The target was the PpiC domain of the peptidyl-prolyl cis-trans isomerase ESS1 from Saccharomyces cerevisiae.

Target sequence: PVRVRCLHILIKHKDSRRPASHRSENITISKQDATDELKTLITRLDDDSKTNSFEALAKERSDCSSYKRGGDLGWFGRGEMQPSFEDAAFQLKVGEVSDIVESGSGVHVIKRVG

Starting minibinder sequence: SREEARRLFERILEALQAGDRRRARALAEEFFSVTRGFNDPSFYERLARSPGGAEVMAFIRRVRQDEI

Backbone model:
Amino acid sequence: PVRVRCLHILIKHKDSRRPASHRSENITISKQDATDELKTLITRLDDDSKTNSFEALAKERSDCSSYKRGGDLGWFGRGEMQPSFEDAAFQLKVGEVSDIVESGSGVHVIKRVG
Amino acid sequence: SREEARRLFERILEALQAGDRRRARALAEEFFSVTRGFNDPSFYERLARSPGGAEVMAFIRRVRQDEI
Repeated sequence: PVRVRCLHILIKHKDSRRPASHRSENITISKQDATDELKTLITRLDDDSKTNSFEALAKERSDCSSYKRGGDLGWFGRGEMQPSFEDAAFQLKVGEVSDIVESGSGVHVIKRVG
Repeated sequence: SREEARRLFERILEALQAGDRRRARALAEEFFSVTRGFNDPSFYERLARSPGGAEVMAFIRRVRQDEI
């Protein structure tokens, strides 16, 4: 595809390029702790309930400003996101959720919706 | 709306010209929200080709990459 639309959940850690978000002025958890927490969120996606939808979990936990929109990043093409994020996003089929993706921003899980 | 997105784009340019990068970043975040459903490359191409548009698009891209 030329463009995709994705949701994501970002968990930042102490080594993120900007270790702060709407949740905390100073994020101190390790990358491993962030990864483990994200794995826990991913297991909750298998629970078919409204409180465990991808959007609900993004609103609950994401360190990205897109949390307000259920993690919705809108449409984007190649050249717009960090390379690891872009590569993972463009490999997804619509409806598919990625493995955990690392970038300079933190650790992500991505769902393609368009 | 496209009109709203165009106004935000112009306001980002104005903020960058004024050196107010905190305001420019906040406007860029609003731009992402307004345009999240847009899937028309020609709309973005027209914005990028407007006076100062390439600079604004580069800034928007950096903000997105910094957030994500």

All structures and outcomes described here were predicted by computation, and none was checked in an experiment.

## Mutant 1: E67V

Glu67, in helix 4 near the binder's C terminus, only grazed the target's Leu10, Arg18, Cys64, Ser65 and Ser105. E67V had lower predicted affinity than its parent, the starting design. Valine made faint contact with target Arg17, Cys64 and Ser65, and binder Ile68 lost its backbone hydrogen bonds to target Gln82 and Ser103. An acid probably suited this arginine-flanked region better. The mutation was dropped, since only a mutant that improved on the parent replaced it.

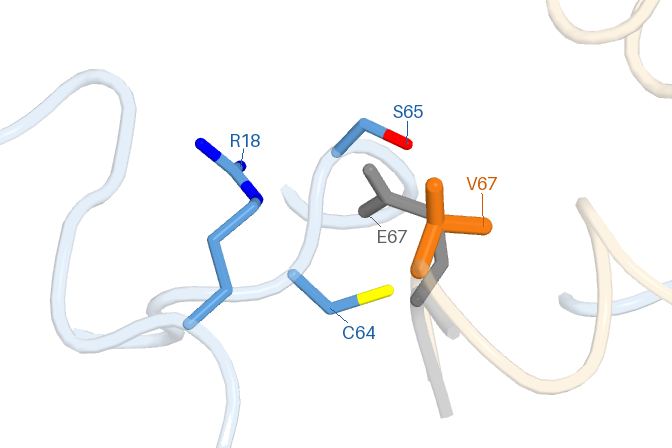
E67V, with the old side chain in gray, the new one in orange, and target Arg18, Cys64 and Ser65 in blue. Here and below, any dashes link polar atoms that lie close in one sampled model; the description keeps to bonds found in a majority of the models.

## Mutant 2: Q65Y

Binder Gln65, also in helix 4, rested against target Glu80 and Met81, and its backbone hydrogen-bonded to Gln82. Q65Y was probably a poorer predicted binder and was not kept. Tyrosine lay against target Met81, Gln82 and Pro83, with backbone bonds to Arg17 and Gln82, while binder Asn39 lost its hydrogen bond to target Arg3. Accommodating the ring may have shifted the binder.

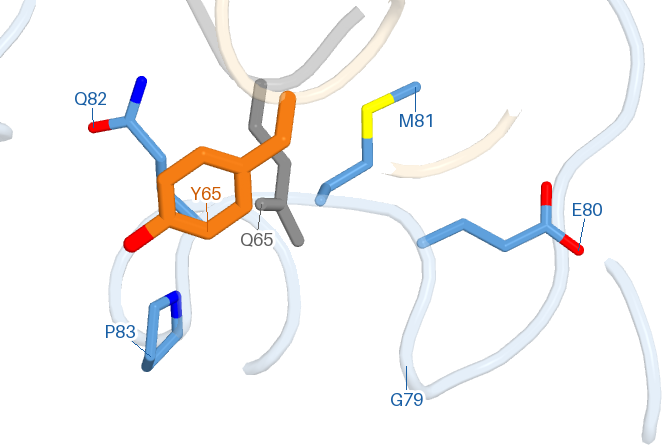
Q65Y beside the target stretch from Gly79 to Pro83.

## Mutant 3: R64F

Arg64 in binder helix 4 formed a salt bridge with target Glu80, hydrogen-bonded to the backbone of Leu73 and leaned on Met81. The calculation disfavored R64F. The binder adopted a different pose, with phenylalanine against target Gln82 and its backbone bonded to Ser105. Arginine's polar contacts, which a phenyl ring cannot supply, likely helped set the original orientation.

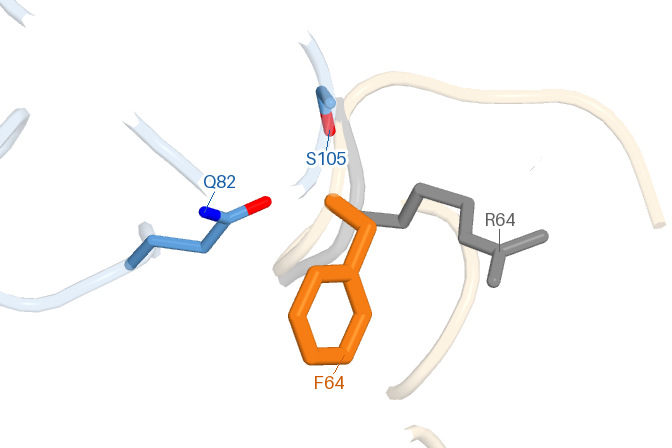
R64F near target Gln82 and Ser105, with the old binder laid onto the new pose.

## Mutant 4: T35V

Thr35, in binder helix 2, had no lasting contact with the target. T35V scored about level with the parent. Valine also stayed clear of the target, which probably explained why exchanging a hydroxyl for a methyl group mattered so little.

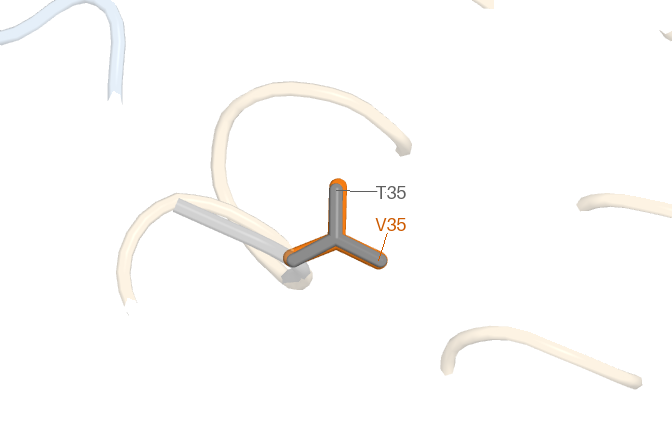
T35V, with no target residue near enough to be drawn.

## Mutant 5: F38Y

The binder's loop residue Phe38 brushed target Arg3 and Trp75. Predicted affinity was essentially unchanged by F38Y. Tyrosine only skimmed Trp75, and its added hydroxyl apparently found no partner on the target.

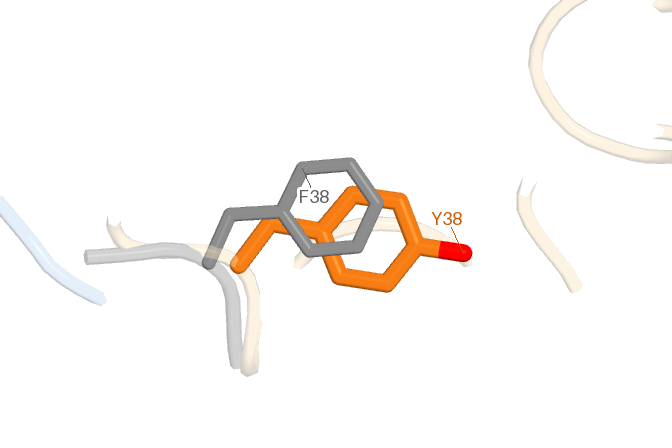
F38Y, without any target residue in drawing range.

## Mutant 6: R36Y

Arg36, in the same binder loop, lay against target Arg69 and Asp72, close to the like charge of Arg5, and shared a backbone-to-backbone hydrogen bond with Trp75. R36Y was neither favored nor disfavored by the calculation. Tyrosine preserved the packing and the backbone bond and also reached target Gly74. The positive charge seemed dispensable, though removing it brought no evident benefit.

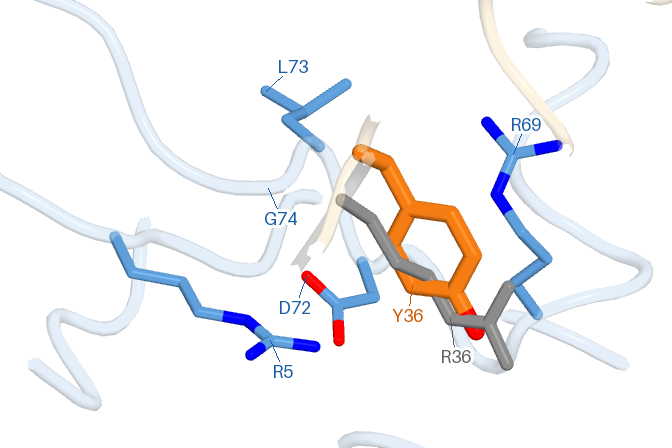
R36Y among target Arg5, Arg69, Asp72, Leu73 and Gly74.

## Mutant 7: R36N

R36N put a short, neutral amide where binder Arg36 had met target Arg69, Asp72 and Trp75. The mutant scored about the same as the parent. Asparagine lost the Trp75 bond but packed against target Asp72 and Gly74, hydrogen-bonding to the former and to the backbone of the latter. These gains and losses may have balanced.

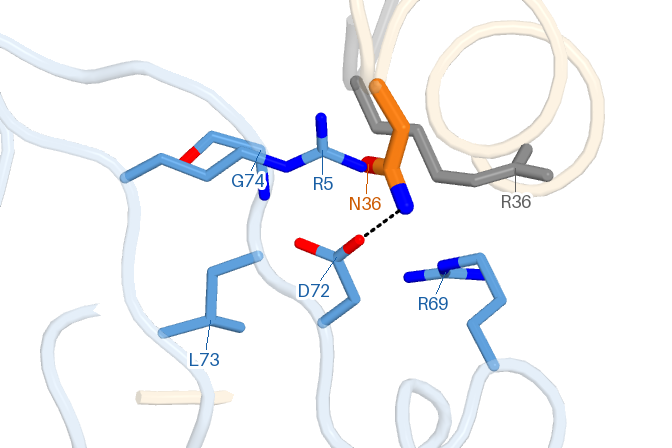
R36N with target Arg5, Arg69, Asp72 and Gly74 around it.

## Mutant 8: E29H

Glu29, in binder helix 2, made only glancing contact with target Ser65. E29H left predicted affinity about where it was. Histidine touched Ser65 just as lightly, suggesting that this position contributed little in the parent.

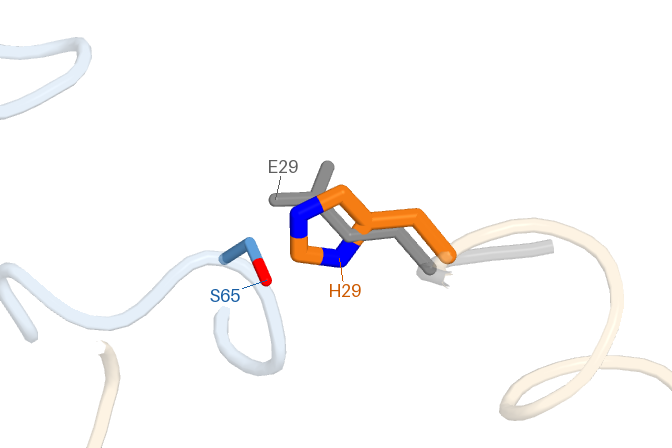
E29H next to target Ser65.

## Mutant 9: Y44F

Tyr44, in binder helix 3, scarcely reached target Arg3. The calculation rated Y44F on a par with the parent. Phenylalanine had no persistent target contact, so the deleted hydroxyl had probably done little at the interface.

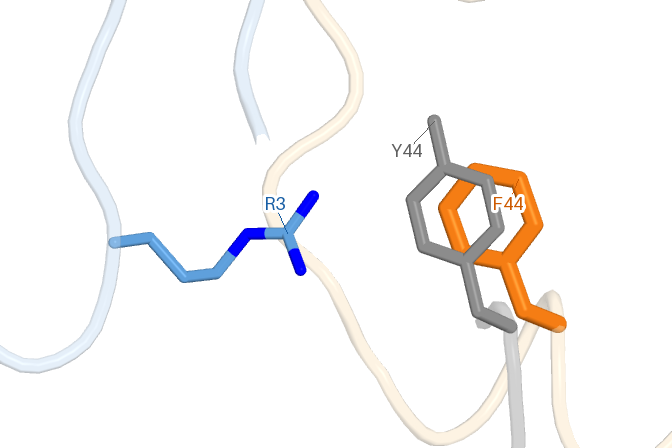
Y44F and target Arg3.

## Mutant 10: Q65M

Q65M replaced the binder glutamine that rested on target Glu80 and Met81 and bonded through its backbone to Gln82. Predicted affinity stayed about the same. Methionine retained the packing, while its backbone bonded to target Arg17 instead. A flexible side chain of similar length could apparently stand in for glutamine.

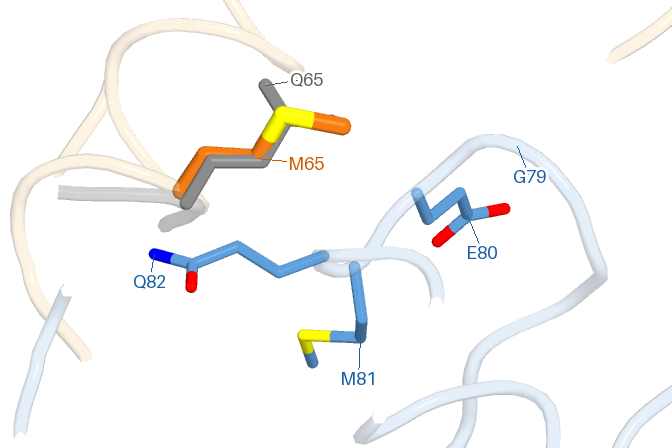
Q65M alongside target Gly79, Glu80, Met81 and Gln82.

## Mutant 11: Q65H+I68W

Q65H+I68W changed binder Gln65, beside target Glu80 and Met81, together with the binder's last residue. Ile68 nestled among target His8, Leu73, Met81 and Phe85, its backbone hydrogen-bonded to Gln82, Ser103, Ser105 and His108. The double mutant scored far below the parent. It could not be placed reliably on the target, leaving no contacts to interpret. Tryptophan may have been too large for the pocket, but neither mutation was tried alone.

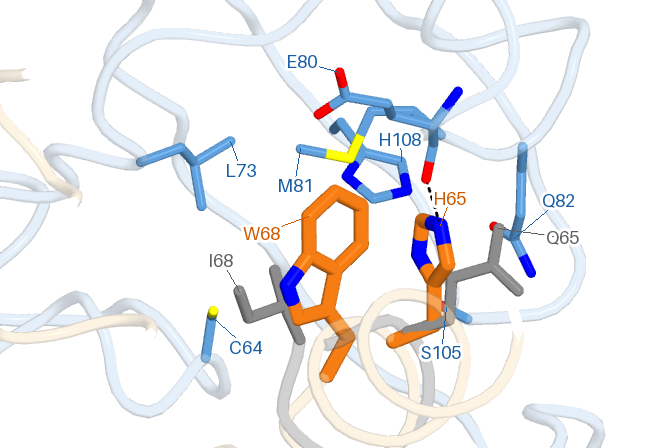
Q65H+I68W near target Leu73, Met81, Gln82 and His108, with the old binder overlaid on the new pose.

## Mutant 12: R36H

R36H altered binder Arg36, with its packing against target Arg69 and Asp72 and its backbone bond to Trp75. This mutant was a poorer predicted binder than the parent. Histidine kept the packing but lost the bond. Unlike asparagine, it formed no replacement hydrogen bonds, a possible but incomplete explanation, since F38Y had lost the same bond without penalty.

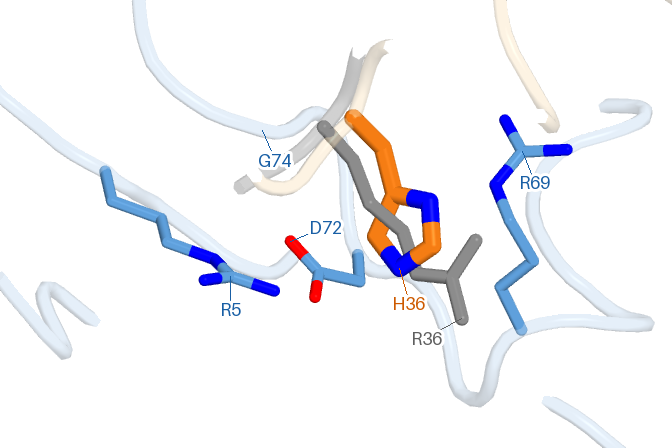
R36H facing target Arg5, Arg69, Asp72 and Gly74.

## Mutant 13: R25W+R64K

Binder Arg25, in helix 2, sat near the like-charged target Arg18, while binder Arg64 engaged target Leu73, Glu80 and Met81. Predicted affinity was lower for R25W+R64K. Tryptophan hardly met Arg18, and lysine held only the Met81 contact, without the salt bridge or the Leu73 hydrogen bond. Together with R64F, this suggested a need for arginine's reach and hydrogen-bonding geometry, although R25W could have shared the blame.

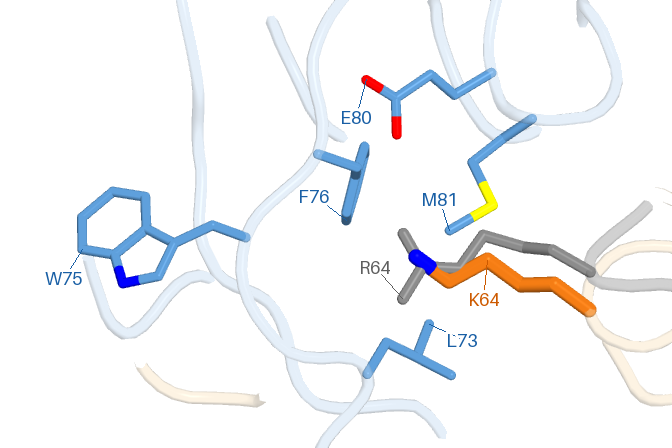
R64K near target Leu73, Trp75, Phe76, Glu80 and Met81.

## Mutant 14: E29G

E29G removed the side chain of binder Glu29, which had lightly touched target Ser65. The calculation showed no clear preference between mutant and parent. Glycine made no stable target contact. As with histidine, the result implied that the glutamate was expendable.

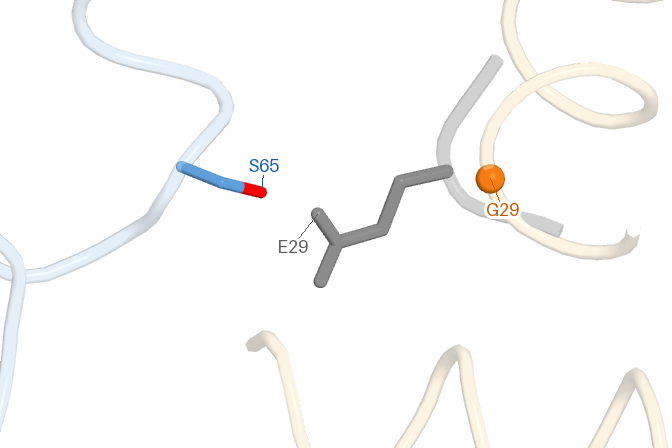
E29G opposite target Ser65.

## Mutant 15: I68Q

I68Q placed a polar side chain where binder Ile68 had occupied the pocket of target His8, Leu73, Met81 and Phe85. Predicted affinity was higher, and this mutant became the parent. Glutamine packed against the same residues, though of the backbone bonds only that to target Ser105 remained. Elsewhere, binder Arg61 gained a hydrogen bond to the backbone of target Gly79, and binder Arg25 and Glu29 settled against target Arg18 and Ser65, respectively. A slender chain with a polar tip may have suited the partly polar pocket, but the local contacts did not establish why.

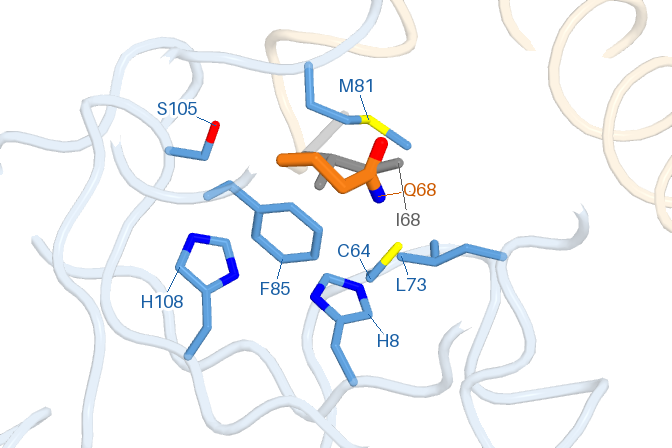
I68Q amid target His8, Leu73, Met81, Phe85, Ser105 and His108.

## Mutant 16: Q65N

In the new parent, binder Gln65 lay against target Gln82, with backbone bonds to Gln82 and Ser105. Q65N, which shortened it by one methylene group, was strongly disfavored by the calculation. Asparagine kept those contacts and added hydrogen bonds to target Arg17 and the Gln82 backbone, so its own contacts did not explain the drop. Farther away, binder Ser33 and Arg36 stopped packing against target Arg69, perhaps because the shorter side chain changed how the binder sat.

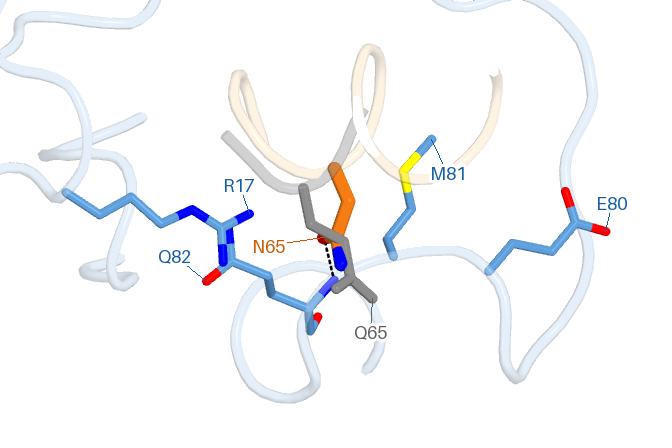
Q65N with target Arg17, Glu80, Met81 and Gln82.

## Mutant 17: E67D

Binder Glu67 now pressed against target Leu10 and Cys64, formed salt bridges with Lys12 and Arg18, and hydrogen-bonded to the side chain and backbone of Ser65. E67D scored above the parent and was carried forward with I68Q. Aspartate kept the packing, the Lys12 bridge and the bond to the Ser65 backbone, but gave up the rest. With no contact added, the shorter acid may simply have fitted with less strain or less loss of flexibility.

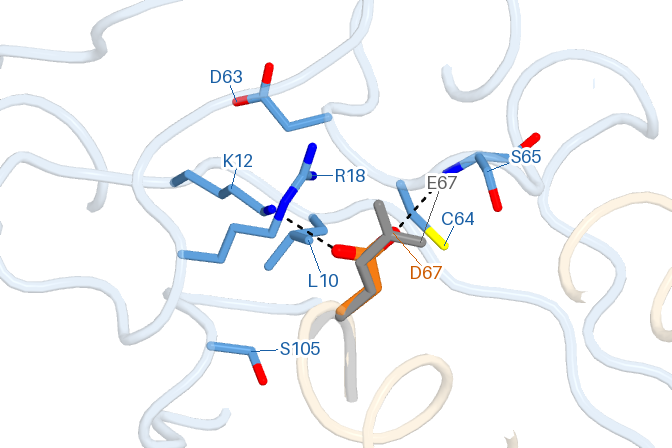
E67D surrounded by target Leu10, Lys12, Arg18, Cys64 and Ser65.

## Mutant 18: S33D+D67E

Ser33, in binder helix 2, rested on target Arg69, while binder Asp67 engaged target Leu10, Lys12, Cys64 and Ser65. S33D+D67E was a poorer predicted binder, so the parent was retained. Binder Asp33 gained a salt bridge with Arg69 and Glu67 regained its bond to the Ser65 side chain, but binder Gln68 lost a hydrogen bond to target His8. Undoing the favorable E67D was the likely cost, although the effect of S33D was not isolated.

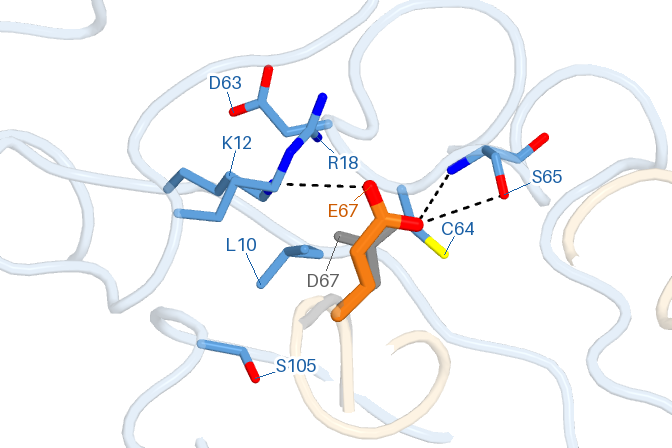
D67E beside target Leu10, Lys12, Arg18, Cys64 and Ser65.

## Mutant 19: R36V+G37D

Binder Arg36 sat near the positive charges of target Arg5 and Arg69, touching the latter and bonding through its backbone to Trp75. Its loop neighbor Gly37 just grazed target Arg5 and Trp75. The calculation favored R36V+G37D, and both mutations were kept. Valine packed against target Arg69 and Asp72 without the Trp75 bond, aspartate formed a salt bridge with Arg5, and binder Ser33 now hydrogen-bonded to target Arg69. Exchanging repulsion for attraction at this basic patch probably helped, but neither mutation could be credited alone.

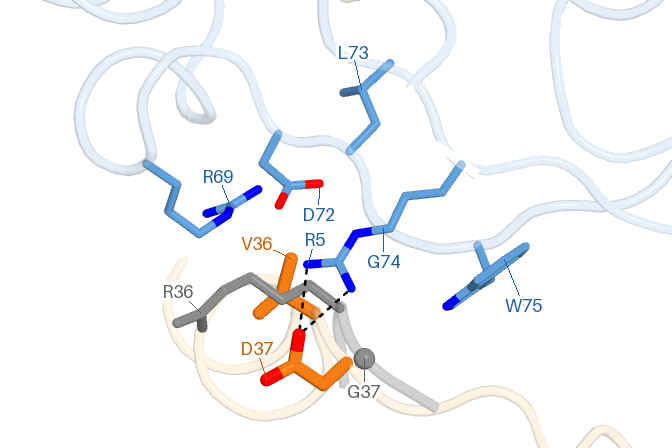
R36V+G37D against target Arg5, Arg69, Asp72 and Trp75.

## The final design and its lessons

The best design combined R36V+G37D+E67D+I68Q. Its predicted affinity was far higher than that of the starting design, and its interface was modelled with confidence.

Final sequence: SREEARRLFERILEALQAGDRRRARALAEEFFSVTVDFNDPSFYERLARSPGGAEVMAFIRRVRQDDQ

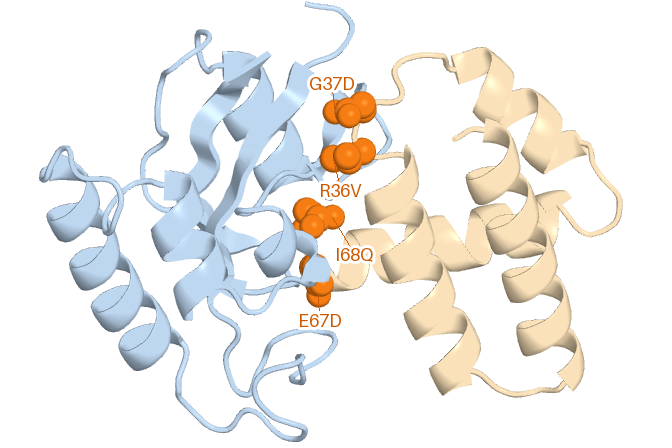
The whole final complex, with the target in pale blue, the binder in pale orange and the side chains changed from the start as orange spheres.

The predictions favored an interface carried mainly by binder positions 64 to 68. At 64 they preferred arginine, which reached the target's Leu73 backbone and Met81. At 65 they accepted a long, flexible side chain, glutamine or methionine. Binder Asp66 paired with target Arg17, but was never varied. Position 67 did best with a short acid beside target Lys12 and Ser65, and position 68 with glutamine in the pocket of target His8, Leu73, Met81 and Phe85.

At the second contact area, the predictions favored a binder loop that complemented target Arg5 and Arg69, with a small hydrophobic residue at 36 accompanied by an acid at 37. Merely replacing Arg36 gave no gain. The mutations tried at peripheral binder positions 29, 35, 38 and 44 made little difference.

The changes to avoid, by these predictions, were phenylalanine at 64, asparagine and probably tyrosine at 65, valine at 67 and histidine at 36. Lysine at 64, histidine at 65 and tryptophan at 68 were also suspect, though each appeared only in a double mutant. Near the binder's C terminus, the predictions seemed to reward a side chain of suitable length and charge more than extra hydrogen bonds.